A tryptophan on a β-strand, with leucine and tyrosine side chains for company, marked the binding site on the ribosomal silencing factor RsfS from Brevibacterium. A 66-residue minibinder with two helices was mutated against this site, each round starting from the best sequence so far, the working design. All structures and binding outcomes were computational estimates, and none was measured.

Target sequence: MPTTSTTASMRKDLVSEIAESTQLLRTAAKAADEKLGTDIIGLDVSSTLYITDAFLIVSADNERQIGSIIDAIEQEVQLVHDRTPLRREGRGGDWVLLDFGEIVVHVFSAEQREYYALERLWKDVPVIDLQLPEPGSDA

Starting binder: SNNEDEFIDELIPIIIPLLEEMVEILERMREGDDEDEEEEEEELENLASMAAYFIEMIVRILEKRQ

In silico complex, binder last:
């Protein structure tokens, strides 16, 4: 009697529409964290912005780091999900966004994040668990 | 959806500070320190493209009301 504990192949077509936006968000968040983005938060805006399910909001220290974070997100989302952004706005500045459709990523300098305060406008929406790795886990 | 007015209401507060910052940059450019002009033009262009993105979202919502 061996128990065939085959990991059930999840039927992506039943669960994946909701999970796909969350997985896209988590991939972007992981890329941002690896490039030392800070204050990374995911917001479920699907109940207020019907064309987009979630925002990812990231702080960076300067425009060079913003560019590094944005590039890493594009590369990792392309690698993992075979997706590219529909829109990229603010290139080279201290607020850059990537619109993938289901999610929108915002990367700000800390000063610009405080000035525009996007998360305050949606402060009553659910926060998404980004499942970022624990600090110092380096095997 | 019944949420279209809320959606527009959430976008306008994003657009207003973008436009206000653009006005400030335009006023500095009119005062005329030519050494900073390229940086100010890039900043203005970034703000304008960001504002246009959100305005286009509003336009798509209004077109869908049909």
């Amino acid at each position: 009697m061996p128990t065939t504990s085959t990991t059930a192949s999840m039927r992506k077509d039943l669960v994946s529409e909701i999970a796909e936006s969350t997985q896209l968000l988590r991939t972007a968040a992981k890329a941002a964290d690896e490039k030392l983005g800070t204050d990374i938060i995911g917001l479920d805006v699907s109940s207020t912005l019907y064309i987009t399910d979630a925002f990812l909001i990231v702080s960076a220290d300067n425009e060079r780091q913003i560019g590094s974070i944005i590039d890493a997100i594009e590369q990792e989302v392309q690698l993992v999900h075979d997706r590219t952004p529909l829109r990229r706005e603010g290139r080279g500045g201290d607020w850059v966004l990537l619109d993938f459709g289901e999610i929108v990523v915002h990367v700000f300098s800390a000063e610009q994040r405080e000035y525009y305060a996007l998360e305050r406008l949606w402060k009553d929406v659910p926060v998404i668990d980004l499942q970022l790795p624990e600090p110092g886990s380096d095997a | 959806s019944n949420n279209e007015d809320e959606f527009i209401d959430e976008l306008i507060p994003i657009i207003i500070p973008l436009l206000e910052e653009m006005v400030e940059i335009l006023e500095r450019m009119r005062e005329g320190d030519d050494e900073d002009e390229e940086e100010e033009e890039e900043e203005l262009e970034n703000l304008a493209s960001m504002a246009a993105y959100f305005i286009e979202m509003i336009v798509r919502i209004l077109e869908k009301r049909q």

When Glu10 to Pro and Glu56 to Pro were introduced in round one, predicted binding declined. The binder's Glu10 had grazed target Thr48, Leu121 and Trp122, while its Glu56 had formed a salt bridge with target Arg87. The variant could not be placed reliably. Proline lacks the backbone NH that holds a helix together, so these mutations probably disturbed both helices as well as removing the bridge.

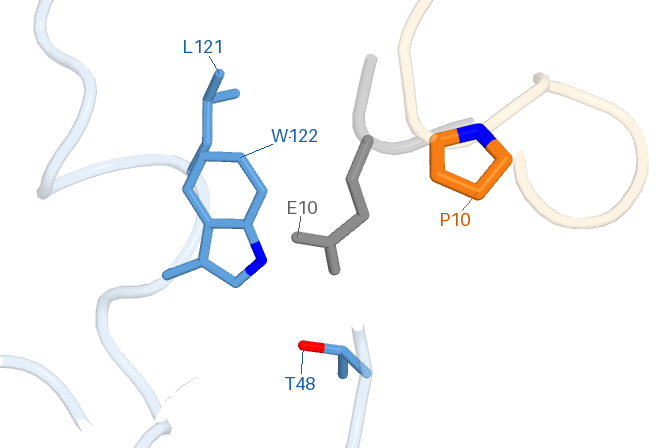
Glu10 to Pro, overlaid on the earlier pose, with the old side chain gray, the new one orange, and target Thr48, Leu121 and Trp122 blue. Only one of the repeated predictions is pictured each time, with dashes for its possible hydrogen bonds; the description keeps to bonds found in a majority of the models.

The computed verdict on round two, Ser49 to Ala, was reduced binding. This serine on the second helix had only brushed target Glu89 and Gly90, yet the variant had no dependable pose. Its hydroxyl may have suited the nearby carboxylate, though such light contact explained little.

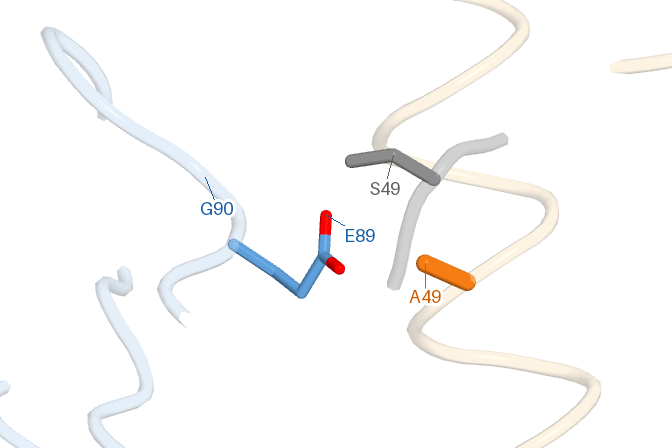
Ser49 to Ala beside target Glu89 and Gly90.

Applied together in round three, Pro17 to Tyr and Glu21 to Met disfavored modelled binding. The proline had rested against target Tyr115 and Tyr116, which the glutamate just reached. With no trustworthy structure for the variant, crowding by the larger ring remained only a possibility.

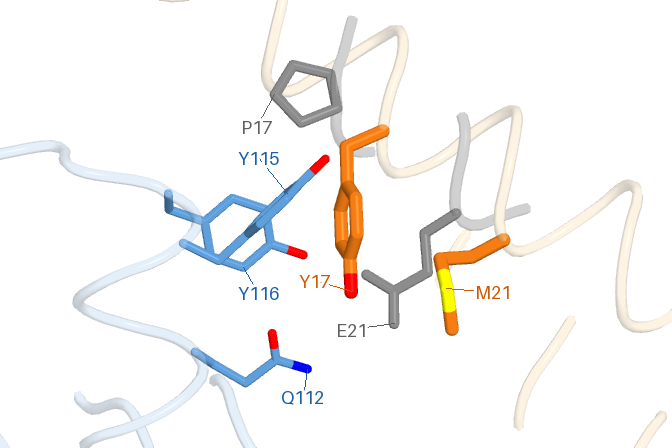
Pro17 to Tyr and Glu21 to Met near target Gln112, Tyr115 and Tyr116.

When it came to Phe54 to Tyr and Lys64 to Gly in round four, predicted binding stayed where it was. The phenylalanine had packed against target Trp95 and Leu97, whereas the tyrosine only skimmed Trp95, His106 and Leu118. Glycine gave up the lysine's contact with target Tyr50. Meanwhile, binder Ser49 settled against target Glu89, perhaps offsetting those losses. Neither mutation was kept.

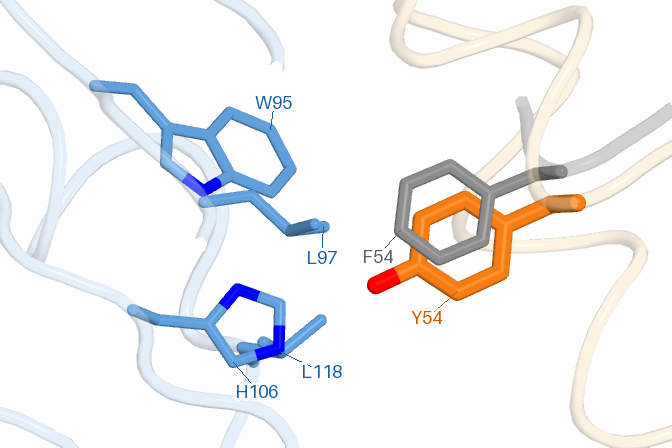
Phe54 to Tyr among target Trp95, Leu97, His106 and Leu118.

For round five's Tyr53 to Arg variant, binding was expected to be weaker than the working design's. The tyrosine had lain across target Arg87, Glu89, Leu97 and Asp99, hydrogen bonding to the aspartate. Arginine yielded no convincing pose despite those acidic neighbors, suggesting that a ring tipped with a hydroxyl suited this mixed surface better than a positive charge.

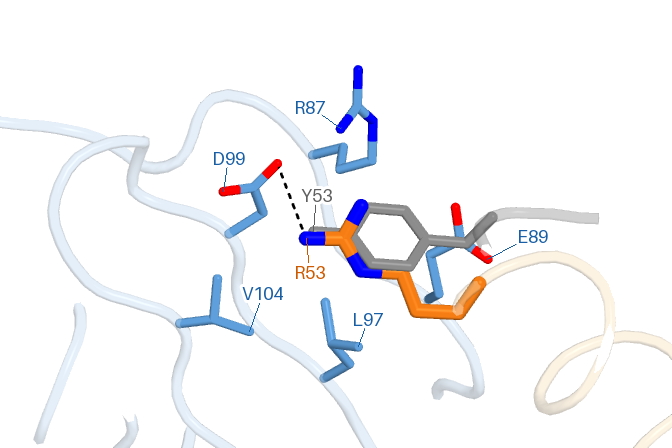
Tyr53 to Arg with target Arg87, Glu89, Leu97 and Asp99.

Predicted affinity after Asn3 to Leu and Glu56 to Met, in round six, stood below that of the working design. The asparagine had made only glancing contact with target Ser47, and the variant's placement was uncertain. Methionine is comfortable in helices but cannot form a salt bridge, so the lost pairing with target Arg87 was a plausible cause, although it was not tested alone.

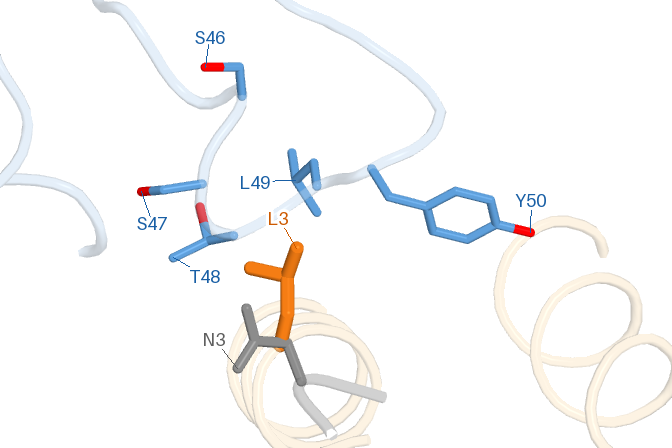
Asn3 to Leu, overlaid on the earlier pose, near target Ser47, Thr48 and Leu49.

When round seven introduced Met50 to Tyr, computed binding declined. The binder's methionine had nestled against target Glu89, Trp95 and Leu97, and no reliable pose emerged with tyrosine. The rigid ring or its polar hydroxyl may have fitted poorly where a flexible, nonpolar chain had been.

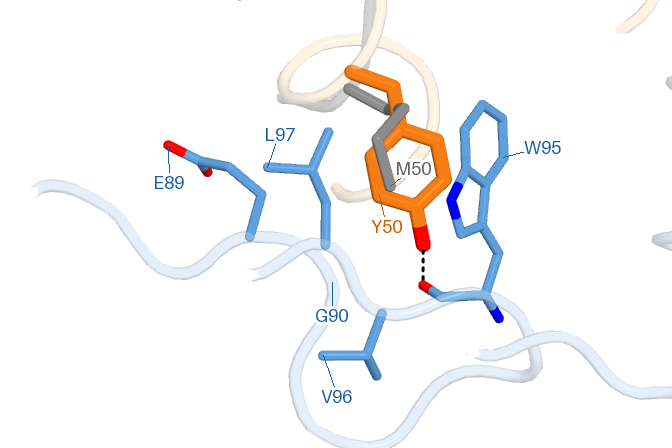
Binder Met50 to Tyr beside target Glu89, Trp95 and Leu97.

In round eight, the verdict on Phe54 to Glu with Met57 to Arg was reduced predicted binding. The phenylalanine had covered target Trp95 and Leu97, and the methionine had met target Ile51. The variant's contacts could not be established, but burying charges against these greasy side chains would probably have been costly, since charged groups must first shed their water.

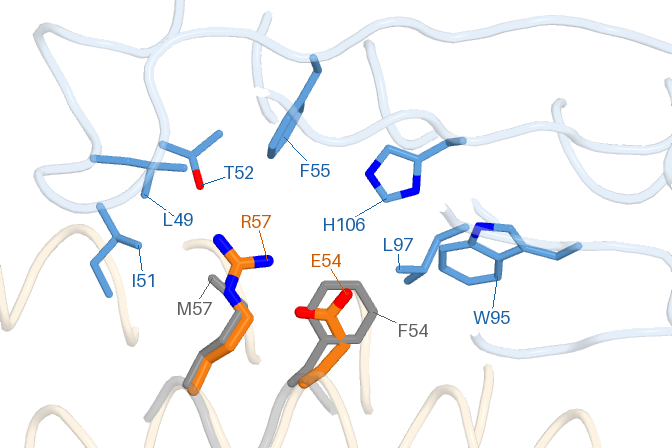
Phe54 to Glu and Met57 to Arg near target Ile51, Trp95 and Leu97.

Applied in round nine, Glu10 to Ala and Met50 to Asn were predicted to disfavor binding. The glutamate had contributed little contact, while the methionine had leaned on target Glu89, Trp95 and Leu97. Short, polar asparagine seemed the likelier culprit, though the paired mutations and an unresolved pose left this an inference.

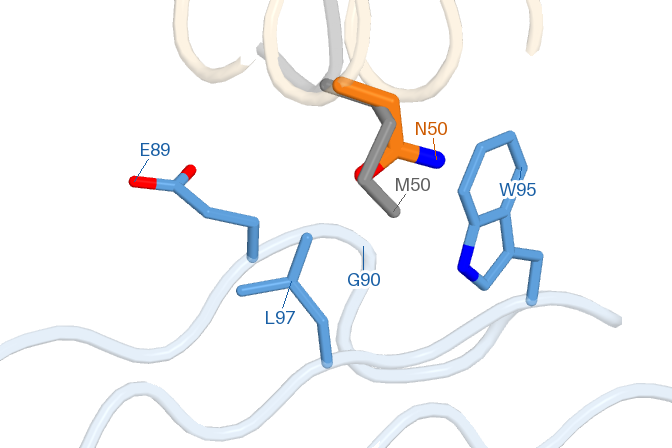
Met50 to Asn with target Glu89, Gly90, Trp95 and Leu97.

As for Glu21 to Arg and Tyr53 to Ser in round ten, modelled binding got worse. Binder Glu21 had been peripheral, and the variant had no well-defined placement. Serine retained a hydroxyl but presumably lacked the reach to bond with target Asp99 or cover Leu97, consistent with round five. The starting sequence remained the working design.

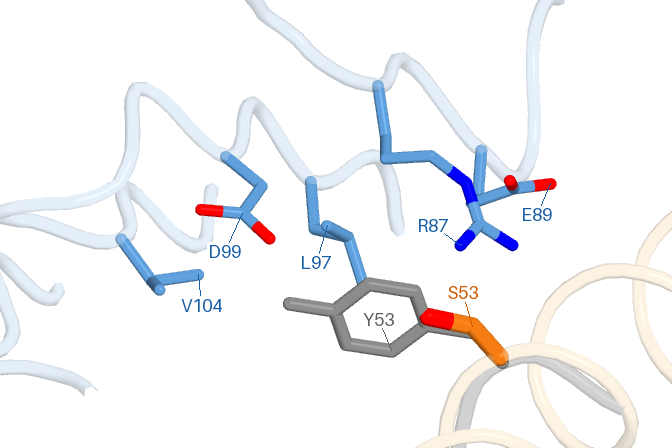
Tyr53 to Ser, overlaid on the earlier pose, with target Arg87, Glu89, Leu97 and Asp99.

For round eleven's variant, Glu10 to Trp with Met50 to Phe, expected binding was far stronger than the working design's. Where the glutamate had hardly touched, tryptophan packed against target Trp95, Tyr116, Leu118 and Leu121 and hydrogen bonded to the Tyr116 backbone. An indole offers both a broad nonpolar face and an NH donor, which appeared to suit this patch. Phenylalanine kept the methionine's contacts with target Glu89 and Trp95, exchanged Leu97 for Gly90 and Arg91, and made a backbone hydrogen bond to Glu89.

The pose also shifted. Binder Asn3 now met target Thr48 and Trp122 and bonded to the Leu121 backbone, while binder Leu18 and Asn46 lost their packing. Both mutations were carried forward, and neither could take sole credit. Phenylalanine may have differed from round seven's tyrosine because it lacked the hydroxyl, or because it arrived with the tryptophan.

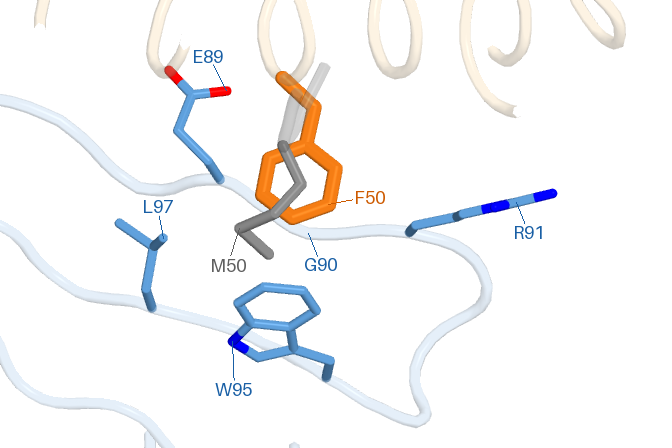
Met50 to Phe among target Glu89, Gly90, Arg91, Trp95 and Leu97.

Computed affinity after Asn3 to Leu, alone in round twelve, stood level with that of the working design. Leucine preserved the packing against target Thr48 and Trp122 but lost the bond to the Leu121 backbone. That bond was apparently dispensable, or repaid by nonpolar contact. The asparagine stayed.

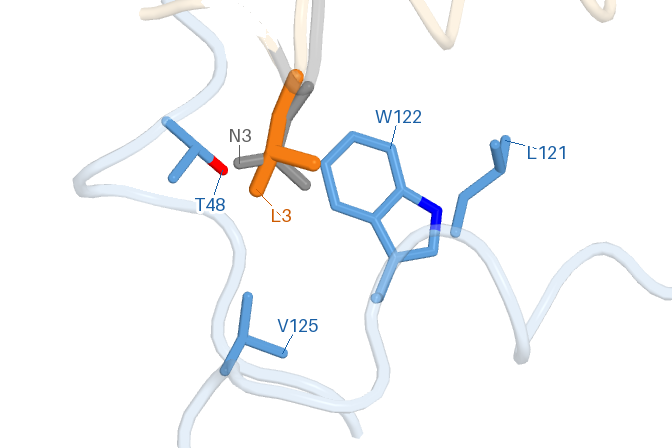
Asn3 to Leu beside target Thr48, Leu121 and Trp122.

When Glu4 to Leu and Lys64 to Trp were introduced in round thirteen, predicted binding fell sharply, and both were discarded. The original side chains had rested on target Leu49 and Tyr50, respectively, and the variant could not be positioned with confidence. Extra bulk may have crowded this target loop, hydrophobic though it was.

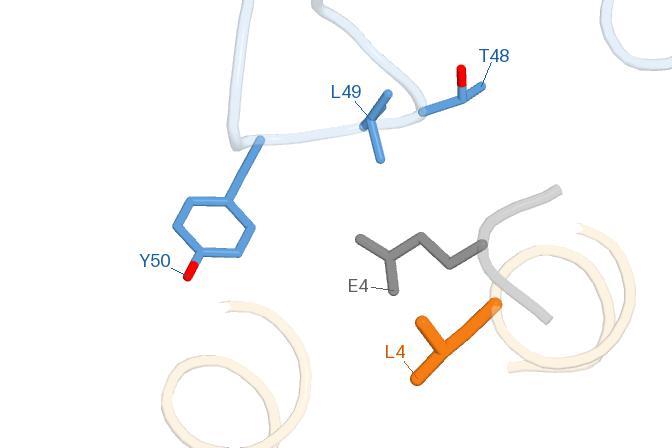
Glu4 to Leu, overlaid on the earlier pose, near target Thr48, Leu49 and Tyr50.

The modelled verdict on Glu4 to Ala and Pro17 to Lys, in round fourteen, was improved binding. Alanine only grazed target Thr48 and Leu49, the latter having been the glutamate's packing partner. Lysine just reached target Tyr116, whereas the proline had no lasting contact in the shifted pose. Binder Ile61 also gained packing against target Ile51. Both new residues favor helices, so a more regular first helix might have contributed. Both joined the working design.

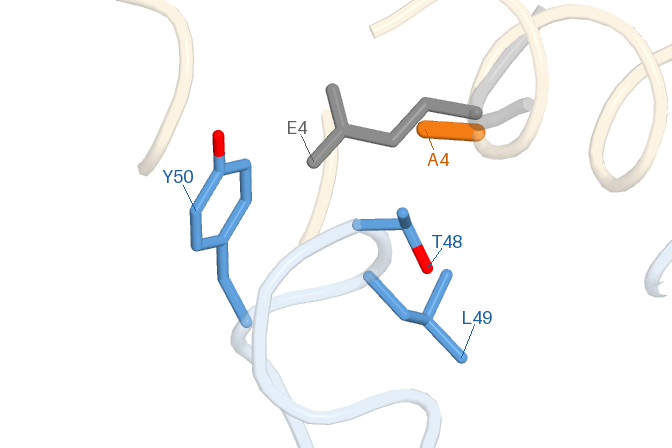
Glu4 to Ala beside target Thr48, Leu49 and Tyr50.

Applied in round fifteen, Phe7 to Ile and Ile61 to Trp strongly disfavored predicted binding. The phenylalanine had sat among target Leu49, Phe55, Leu118 and Trp122, but its replacement merely brushed Leu49. Binder position 61 traded target Leu49 and Ile51 for Tyr50. The binder shifted and its Asn3 lost its contacts, although its Leu11 and Ile14 found new ones. Losing the ring from that hydrophobic cluster was a likely cause, but the bulky tryptophan could have shared the blame. Neither was kept.

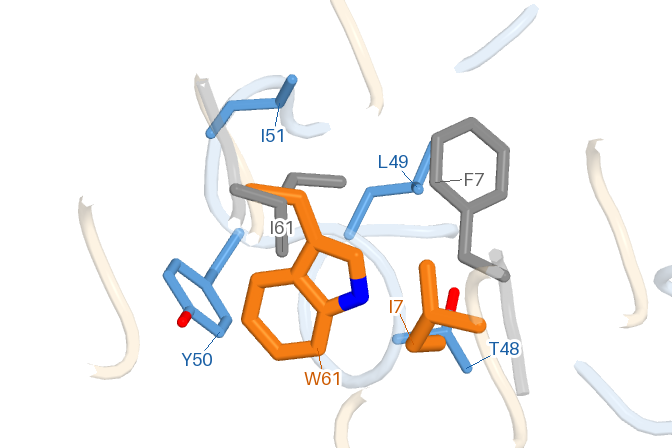
Phe7 to Ile and Ile61 to Trp, with the old binder overlaid on the new pose, near target Thr48, Leu49, Tyr50 and Ile51.

When it came to Met57 to Gln in round sixteen, computed binding got better, and the mutation was retained. Both side chains packed against target Ile51, so the contacts did not explain the gain. Glutamine may have offered similar reach with a tip better suited to water, while avoiding the charge of round eight's arginine.

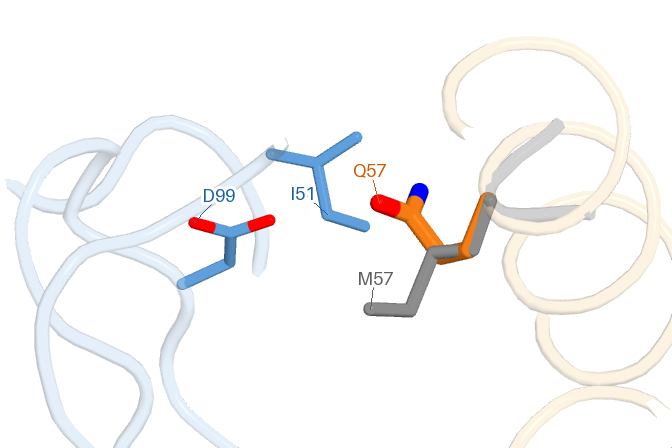
Met57 to Gln with target Ile51 and Asp99.

The best design overall combined Glu4 to Ala, Glu10 to Trp, Pro17 to Lys, Met50 to Phe and Met57 to Gln. Its interface was modelled with confidence, and its predicted binding was far better than the starting binder's.

Final binder: SNNADEFIDWLIPIIIKLLEEMVEILERMREGDDEDEEEEEEELENLASFAAYFIEQIVRILEKRQ

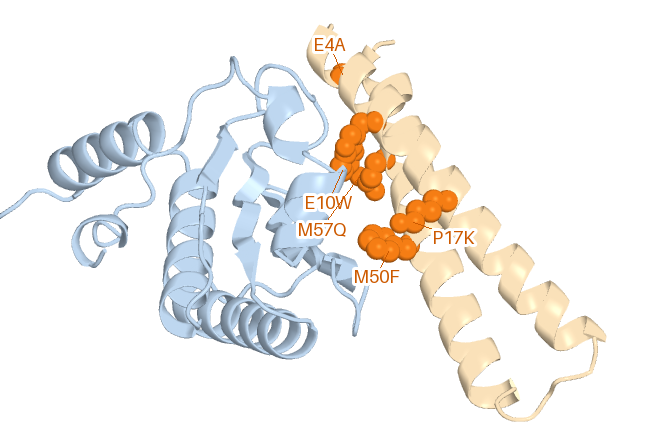
The final complex, with the target pale blue, the binder pale orange and the mutated side chains as orange spheres.

Taken together, the predictions favored aromatic side chains at the center of the interface. On the binder's first helix, Phe7 and Trp10 covered the hydrophobic surface that included target Trp95, Leu118 and Trp122. On its second, Phe50 and Phe54 lay over target Trp95 and Leu97. The target's charged strand residues were matched with polar partners: binder Tyr53 with Asp99, binder Glu56 with Arg87, and binder Ser49 with Glu89, a hydrogen bond in the final model.

Around the target loop from Thr48 to Ile51, the favored binder had small Ala4, neutral Gln57 and aliphatic Ile61, with either asparagine or leucine at position 3. Its Lys17 ended up hydrogen bonded to target Tyr116. The predictions argued against replacing binder Tyr53 or Ser49 and against polar groups at binder position 50. On the less certain evidence of paired mutations, they also discouraged new helix prolines, losing Phe7 or Glu56, charges at binder positions 54 and 57, and tryptophan at 61 or 64.